# Side-chain swaps in a minibinder against a DUF3892 protein

The target is a DUF3892 domain-containing protein from Cystobacterineae.

Target sequence: MVYITHIRLSAGGTTLKHITDLYWHNPQTGESGASPRANMVDWIDRGGDARVKDQQGEVKVEVVRDQPPYLRTVANGRTTDNLLSLPRF

Starting binder: SDEERAAQYYSPEYLAIFERSRREYEEEMRAFLASGKGTPEQYRAARQNYRDILAFYRAMRRVARARQ

This is the structural model for those sequences.
């Protein structure tokens, strides 16, 4: 399980589709790193557990099956803005 | 705050990754701005994103200095 703590957008990008890389932290191991979106999508597709945490709780990161696939956070069956609210790197 | 988030995640490896990310984004942003291919909104977004990257990176450097 990892927390996504920062996102990178392409220049000029403003939407979830423009997230190119994600910075993550594993609280069990203390390891952190940056991964391209495609690698994160593949890891989640293989059963990886990625979440965004704030003061109010945790929301799960899910793959949106578009071309190319991208990531979103979902609460109550709806996309939330938790990823786009993260600090940038 | 940026300092609190930076302190939570700080390590020398973490700082190095963010320094590289800052340099890479600046290059991409400058190429995009020079390309003429963006809308005014996209140019504003690109510049704002760089300011946000730079602000957090500077907070990390302040934490690094405080811990040395």
């Amino acid at each position: 399980m990892v927390y996504i703590t920062h996102i990178r957008l392409s220049a000029g990008g403003t939407t979830l589709k423009h997230i190119t890389d994600l910075y993550w932290h594993n609280p069990q191991t203390g390891e952190s790193g940056a991964s391209p979106r495609a690698n994160m999508v593949d890891w989640i597709d293989r059963g990886g557990d990625a979440r965004v945490k704030d003061q109010q709780g945790e929301v799960k990161v899910e793959v949106v099956r578009d071309q190319p696939p991208y990531l979103r956070t979902v609460a109550n069956g709806r996309t939330t803005d938790n990823l786009l609210s993260l600090p940038r790197f | 705050s940026d300092e609190e988030r930076a302190a939570q995640y700080y390590s020398p490896e973490y700082l190095a990754i963010f320094e590289r990310s800052r340099r890479e984004y600046e290059e991409e942003m400058r190429a995009f701005l020079a390309s003429g291919k963006g809308t005014p909104e996209q140019y504003r977004a690109a510049r704002q994103n760089y300011r946000d990257i730079l602000a957090f990176y500077r907070a990390m450097r302040r934490v690094a200095r405080a811990r040395q």

All structures, and all verdicts on whether a swap helps, harms or leaves binding alone, are computed rather than measured.

## N49Q

Would the N49Q mutant be expected to bind more weakly than the starting design, or more strongly? Much more strongly, most likely. The binder's Asn49, on helix 3, hydrogen-bonds to target Arg88. Gln49 keeps that bond, adds one to the backbone of target Leu9 and packs against both residues, probably thanks to its extra methylene. Elsewhere, binder Asp52 meets target Arg88, while target Arg8 gains a bond to the backbone of binder Ser21 and loses its salt bridge with binder Glu28. This mutant becomes the baseline.

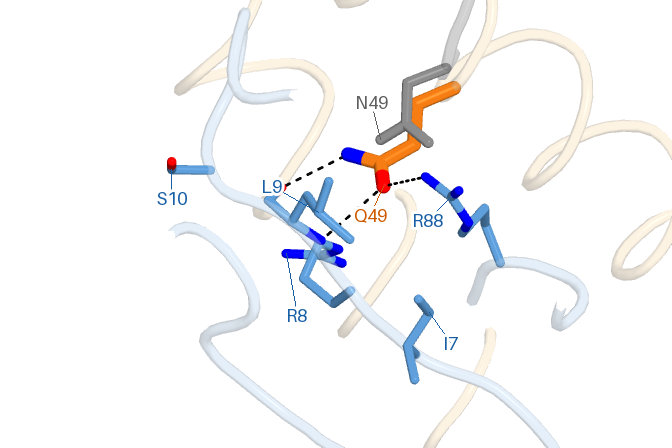
N49Q beside target Arg8, Leu9 and Arg88, with the old side chain gray, the new one orange and target residues blue. These views use one predicted model apiece and draw its polar contacts as dashes; the text follows the consensus of the predictions, so the two can differ.

## R5I

Does the R5I mutant retain less predicted affinity than the baseline? No, it retains about the same. On binder helix 1, Arg5 rests against target Pro87, whereas Ile5 only grazes target His6. The arginine's contact therefore seems to contribute little. The baseline keeps Arg5.

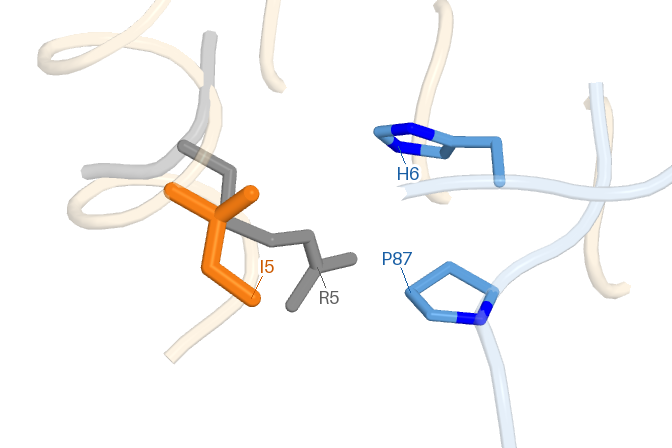
R5I near target His6 and Pro87.

## Y14Q/S21D/M29F

What is the net effect of Y14Q/S21D/M29F on binding? A large predicted loss. On binder helix 2, Gln14 preserves the tyrosine's hydrogen bond to the backbone of target Ser32 but not its packing. Binder Asp21 gives up the serine's hydrogen bond and packing with target Phe89, plus one bond to target Arg8. Position 29 hardly reaches the target either way. Since Phe89 ends the target chain, its carboxylate may repel the aspartate, though no single swap can be blamed. All three are dropped.

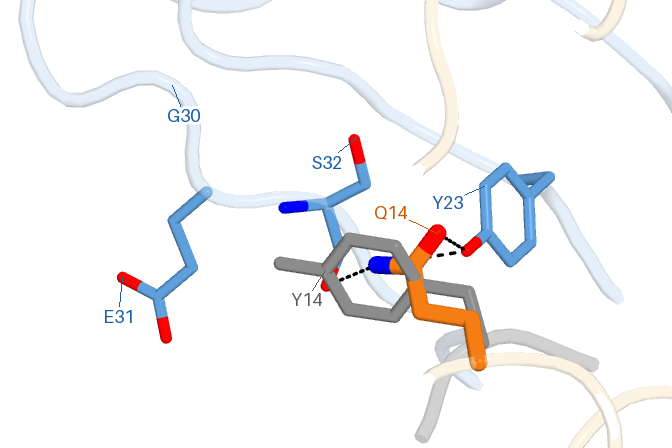
Y14Q with target Tyr23, Glu31 and Ser32.

## Q42Y

Would Q42Y weaken or strengthen the baseline's modelled binding? Weaken it greatly, most likely. Gln42, on binder helix 3, lies against target Gly12, and with tyrosine there the binder cannot be placed reliably. A bulky ring may fit poorly beside this target loop, but there are no dependable contacts to confirm it. Gln42 stays.

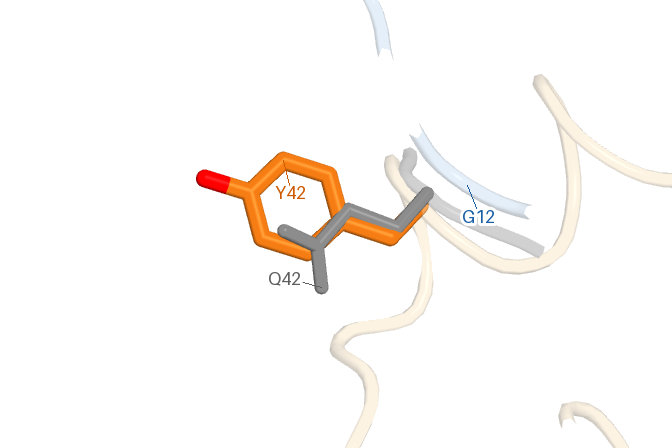
Q42Y near target Gly12.

## E28T

Does the E28T mutant hold less affinity than the baseline? Yes, it is predicted to hold less. Glu28, on binder helix 2, packs against target Ala11 and hydrogen-bonds to its backbone. Threonine just brushes that residue and is probably too short to supply the bond. The swap is set aside.

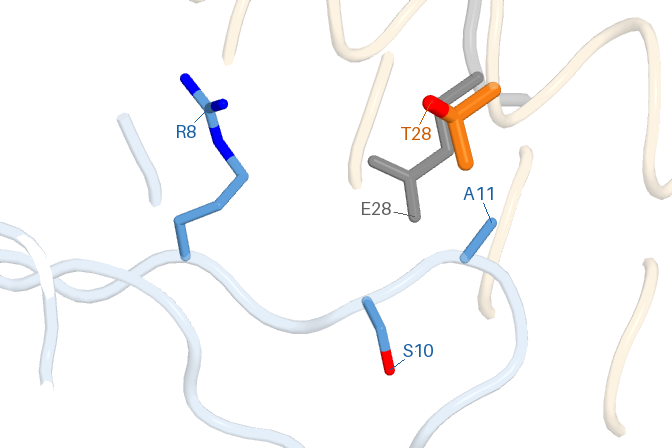
E28T with target Arg8, Ser10 and Ala11.

## E28R

What happens to binding overall when the baseline takes E28R? It falls sharply in the prediction. The binder loses the glutamate's bond to target Ala11 and brings a positive charge close to target Arg8. The binder shifts, its Ser21 and Tyr25 each lose a contact with that arginine, and its Gln49 loses the bond to target Arg88. Repulsion plausibly explains why arginine costs more than threonine. Glu28 remains.

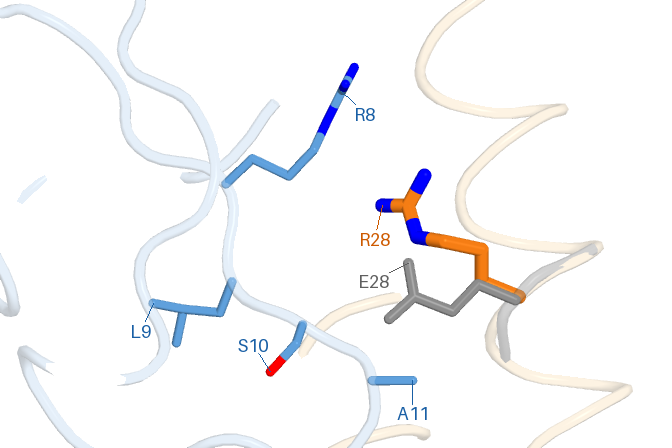
E28R beside target Arg8, Leu9, Ser10 and Ala11.

## R5Q/Y14F/A46G

Should the R5Q/Y14F/A46G mutant bind more weakly than the baseline, or more strongly? More weakly, by prediction. Binder Gln5 keeps only a trace of the contact with target Pro87. Lacking a hydroxyl, binder Phe14 leaves target Ser32 and leans on target Tyr23. Binder Gly46 loses the alanine's packing against target Ala11 and may also loosen helix 3. Any of these could contribute, and none is kept.

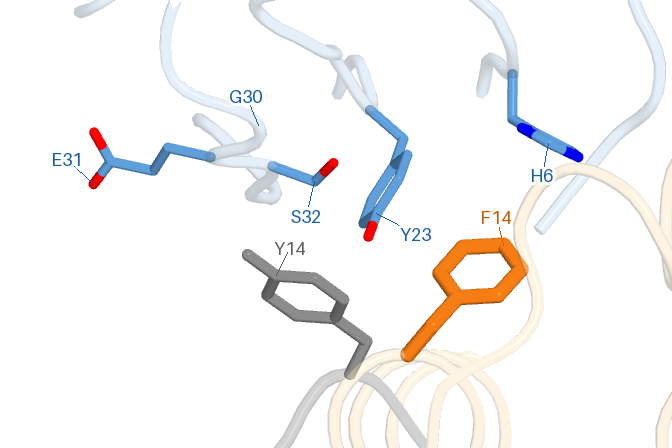
Y14F among target His6, Tyr23 and Ser32.

## E28S/D52Y

Does E28S/D52Y leave less computed affinity than the baseline has? Yes, far less. In the baseline, binder Glu28 bonds to target Ala11 and binder Asp52 packs against target Arg88. The mutant has no trustworthy bound arrangement. Serine, like threonine, is probably too short at 28, but the tyrosine's share of the loss is unknown. Both swaps are discarded.

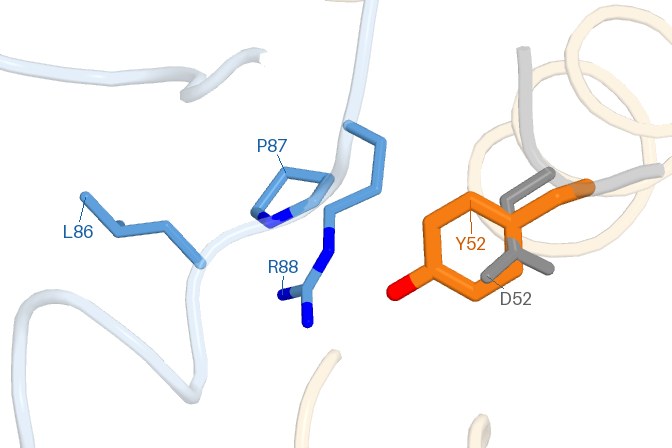
D52Y near target Leu86, Pro87 and Arg88.

## Y25R

What is the net effect on binding of Y25R? A predicted loss. Tyr25, on binder helix 2, lies against target Arg8 and Ala11. Arginine still packs against Arg8 and reaches target Phe89, but it puts two positive charges together. Binder Ser21 loses some contacts, and binder Glu28 its bond to Ala11. An uncharged ring seems the better neighbour for the target's arginine, and Tyr25 stays.

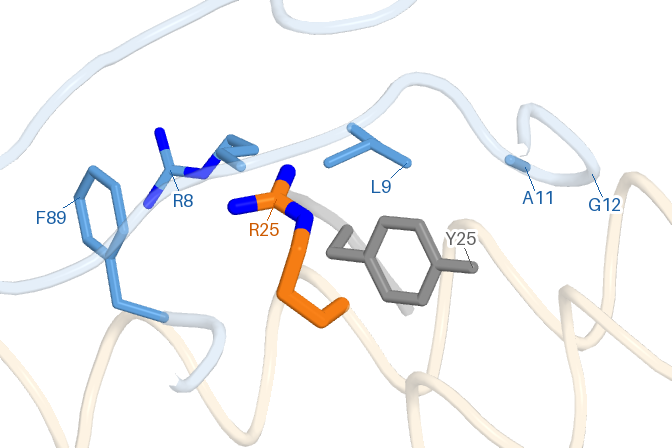
Y25R with target Arg8, Ala11 and Phe89.

## Q42K/Y57L

Would the Q42K/Y57L mutant be a weaker or a stronger binder than the baseline? Stronger, the prediction says. Both swaps are on binder helix 3. Lys42 lies against target Gly12 as the glutamine does, and neither residue at 57 makes lasting contact with the target. Binder Ala45 now also meets Gly12, but the contacts explain little of the gain and do not show which swap is responsible. Both enter the baseline.

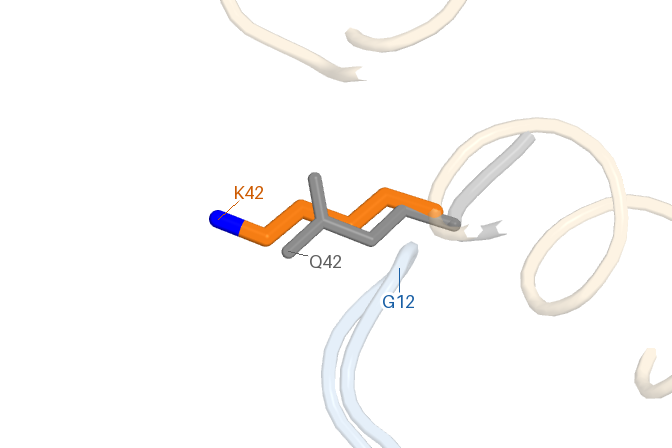
Q42K beside target Gly12.

## Q8K

Does the Q8K mutant retain less affinity than this baseline? No, its computed affinity is about the same. Neither glutamine nor lysine at this site on binder helix 1 engages the target consistently. Binder Tyr9 loses its packing against target Thr5 at no evident cost. The baseline is unchanged.

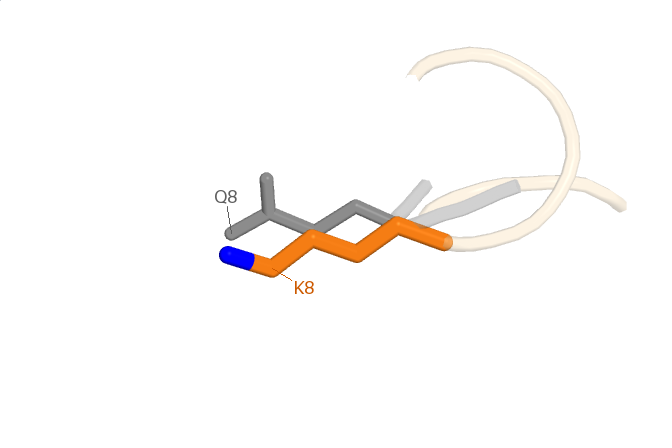
Q8K, with no target residue close enough to be drawn.

## S11D/F32L

What does S11D/F32L do to binding on balance? It brings a large predicted loss. The binder docks differently, and Asp11, replacing a loop serine with no stable target contact, forms a salt bridge with target Lys53. Binder Phe32 covers target Ala11 and Gly12, whereas Leu32 holds neither. Losing the ring may release that end of helix 2, although the two swaps are not separated here. The mutant is dropped.

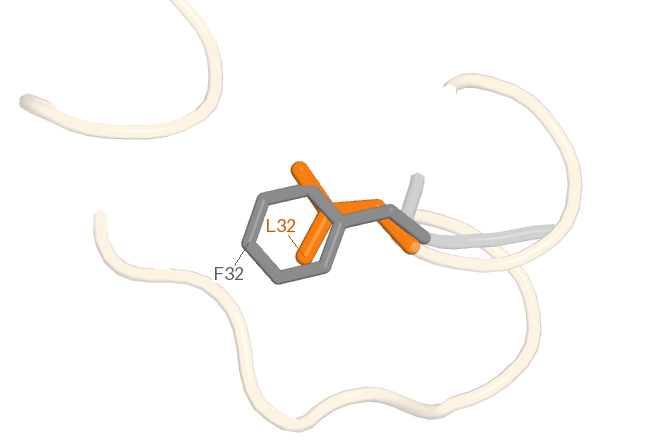
F32L, with the old binder laid onto the new pose and no target residue near enough to be drawn.

## S11D/Y14S/F56M

Would S11D/Y14S/F56M make modelled binding weaker or stronger than the baseline's? Stronger, most likely. Binder Ser14 hydrogen-bonds to target Tyr23 in place of the tyrosine's contacts with target Ser32, which binder Asp11 now packs against. The smaller residue at 14 may make room for the aspartate. On helix 3, binder Met56 keeps the phenylalanine's contact with target His6 and adds target Pro87. This mutant alone cannot divide the credit, and all three swaps are carried forward.

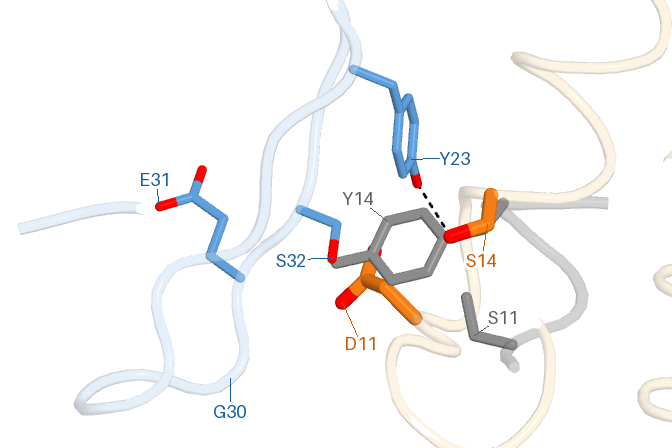
Y14S and S11D with target Tyr23, Glu31 and Ser32.

## M56F

Does the M56F mutant keep less predicted affinity than the baseline? No, roughly as much. Restoring the binder's phenylalanine preserves packing against target His6 and gives up target Pro87. That extra contact appears dispensable, which suggests that the preceding gain comes from S11D, Y14S or the pair. Met56 stays.

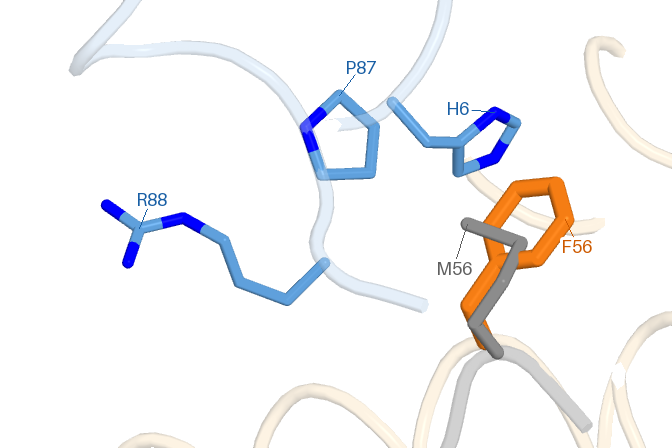
M56F near target His6, Pro87 and Arg88.

## F18A/S21Y/K42E

What is the net result of F18A/S21Y/K42E? A loss in computed binding. Binder Phe18, on helix 2, nestles among target His6, Tyr23 and Phe89, and alanine loses all three. Binder Tyr21 gives up the serine's bond to Phe89 but spreads over target Arg8, Asp21 and Ala34, hydrogen-bonding to that aspartate. Binder Glu42 still meets target Gly12, while binder Gln49 loses its bond to target Arg88. The new contacts apparently cannot repay the losses, and the baseline stands.

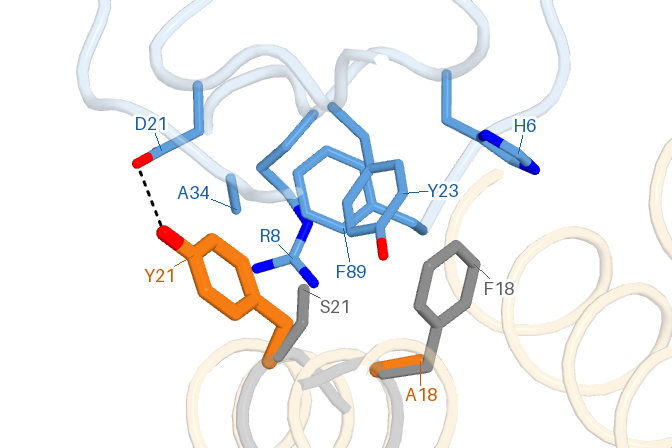
S21Y and F18A among target His6, Arg8, Asp21, Tyr23, Ala34 and Phe89.

## S21Y/Y25W/Q49Y

Is the S21Y/Y25W/Q49Y mutant expected to bind more weakly or more strongly than the baseline? Far more weakly. The binder's Ser21, Tyr25 and Gln49 together hold target Arg8, Leu9, Ala11, Arg88 and Phe89. With all three enlarged, no convincing complex emerges. Crowding and lost hydrogen bonds are plausible causes, but cannot be traced to one swap. None is adopted.

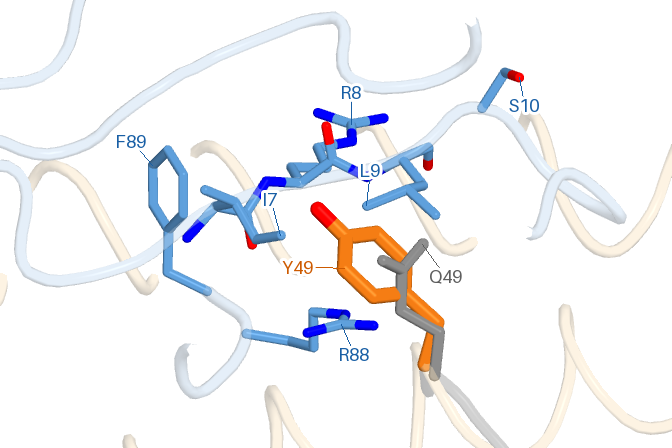
Q49Y, with the mutant laid onto the earlier design's pose, near target Arg8, Leu9, Arg88 and Phe89.

## F18Y/F32L/I53V

Does the F18Y/F32L/I53V mutant retain less modelled affinity than the baseline? Yes, much less. Its position on the target is too uncertain to read contacts from. The swaps add a hydroxyl to the binder ring facing target His6, Tyr23 and Phe89, remove the ring over target Ala11 and Gly12, and trim the side chain against target Arg88 and Phe89. Both mutants containing F32L fare badly, which casts suspicion on it without isolating it. The baseline is kept.

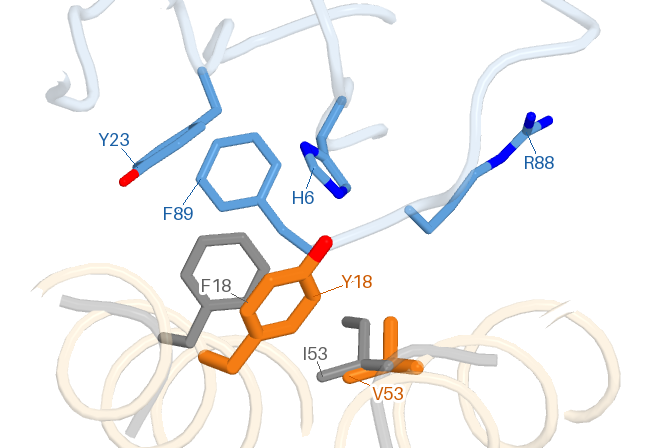
F18Y and I53V with target His6, Tyr23, Arg88 and Phe89.

## F32W/Q49E

What is the overall effect of F32W/Q49E on binding? A predicted net loss. Binder Trp32 still covers target Ala11 and Gly12, but binder Glu49 loses both of the glutamine's hydrogen bonds and only skims target Arg88, despite their opposite charges. Binder Lys42, Ala45 and Ala46 also lose their packing. Glutamate lacks the amide's hydrogen-bond donor, which the backbone of target Leu9 may need, though the larger tryptophan could also push helix 3 away. Neither swap is kept.

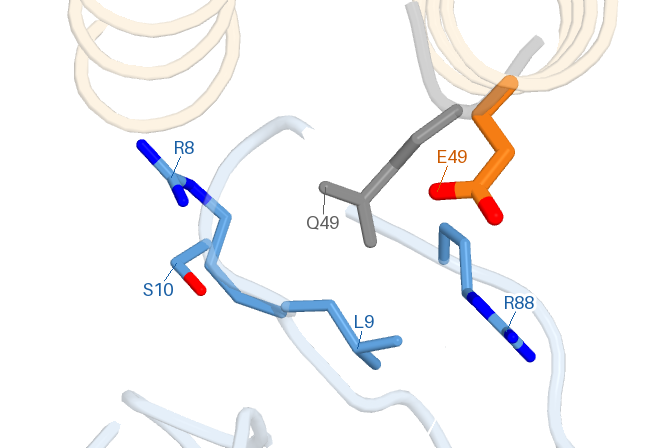
Q49E beside target Arg8, Leu9, Ser10 and Arg88.

## The final design and what the target wants

The best design carries S11D/Y14S/Q42K/N49Q/F56M/Y57L and is predicted to bind far better than the starting one.

Final binder: SDEERAAQYYDPESLAIFERSRREYEEEMRAFLASGKGTPEKYRAARQQYRDILAMLRAMRRVARARQ

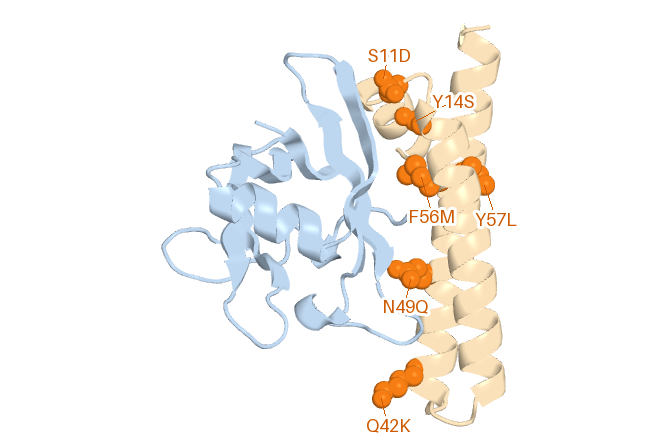
The whole final complex, with the target pale blue, the binder pale orange and side chains that differ from the start as orange spheres.

The predictions most clearly favor glutamine at binder position 49, a neutral amide long enough to link the target's Leu9 backbone and Arg88. Single swaps also support glutamate at 28, reaching the backbone of target Ala11, and tyrosine at 25, against target Arg8.

Evidence from combined swaps is less direct. It favors binder Phe18 among the target's His6, Tyr23 and Phe89 rings, a small hydrogen-bonding Ser21 and a hydrophobic Ile53 by the target's last residues, and binder Phe32 and Ala46 against the target loop containing Ala11. Binder Asp11 with Ser14 suits the strands bearing target Ser32 and Tyr23, and binder Lys42 with Leu57 helps for unclear reasons. Binder position 56 accepts methionine or phenylalanine against target His6, while positions 5 and 8 tolerate isoleucine and lysine respectively.

The predictions disfavor positive charge beside target Arg8 from binder position 25 or 28, a short side chain at 28 and tyrosine at 42. They also argue, less directly, against removing the rings at 18 and 32 or enlarging 21, 25 and 49 together.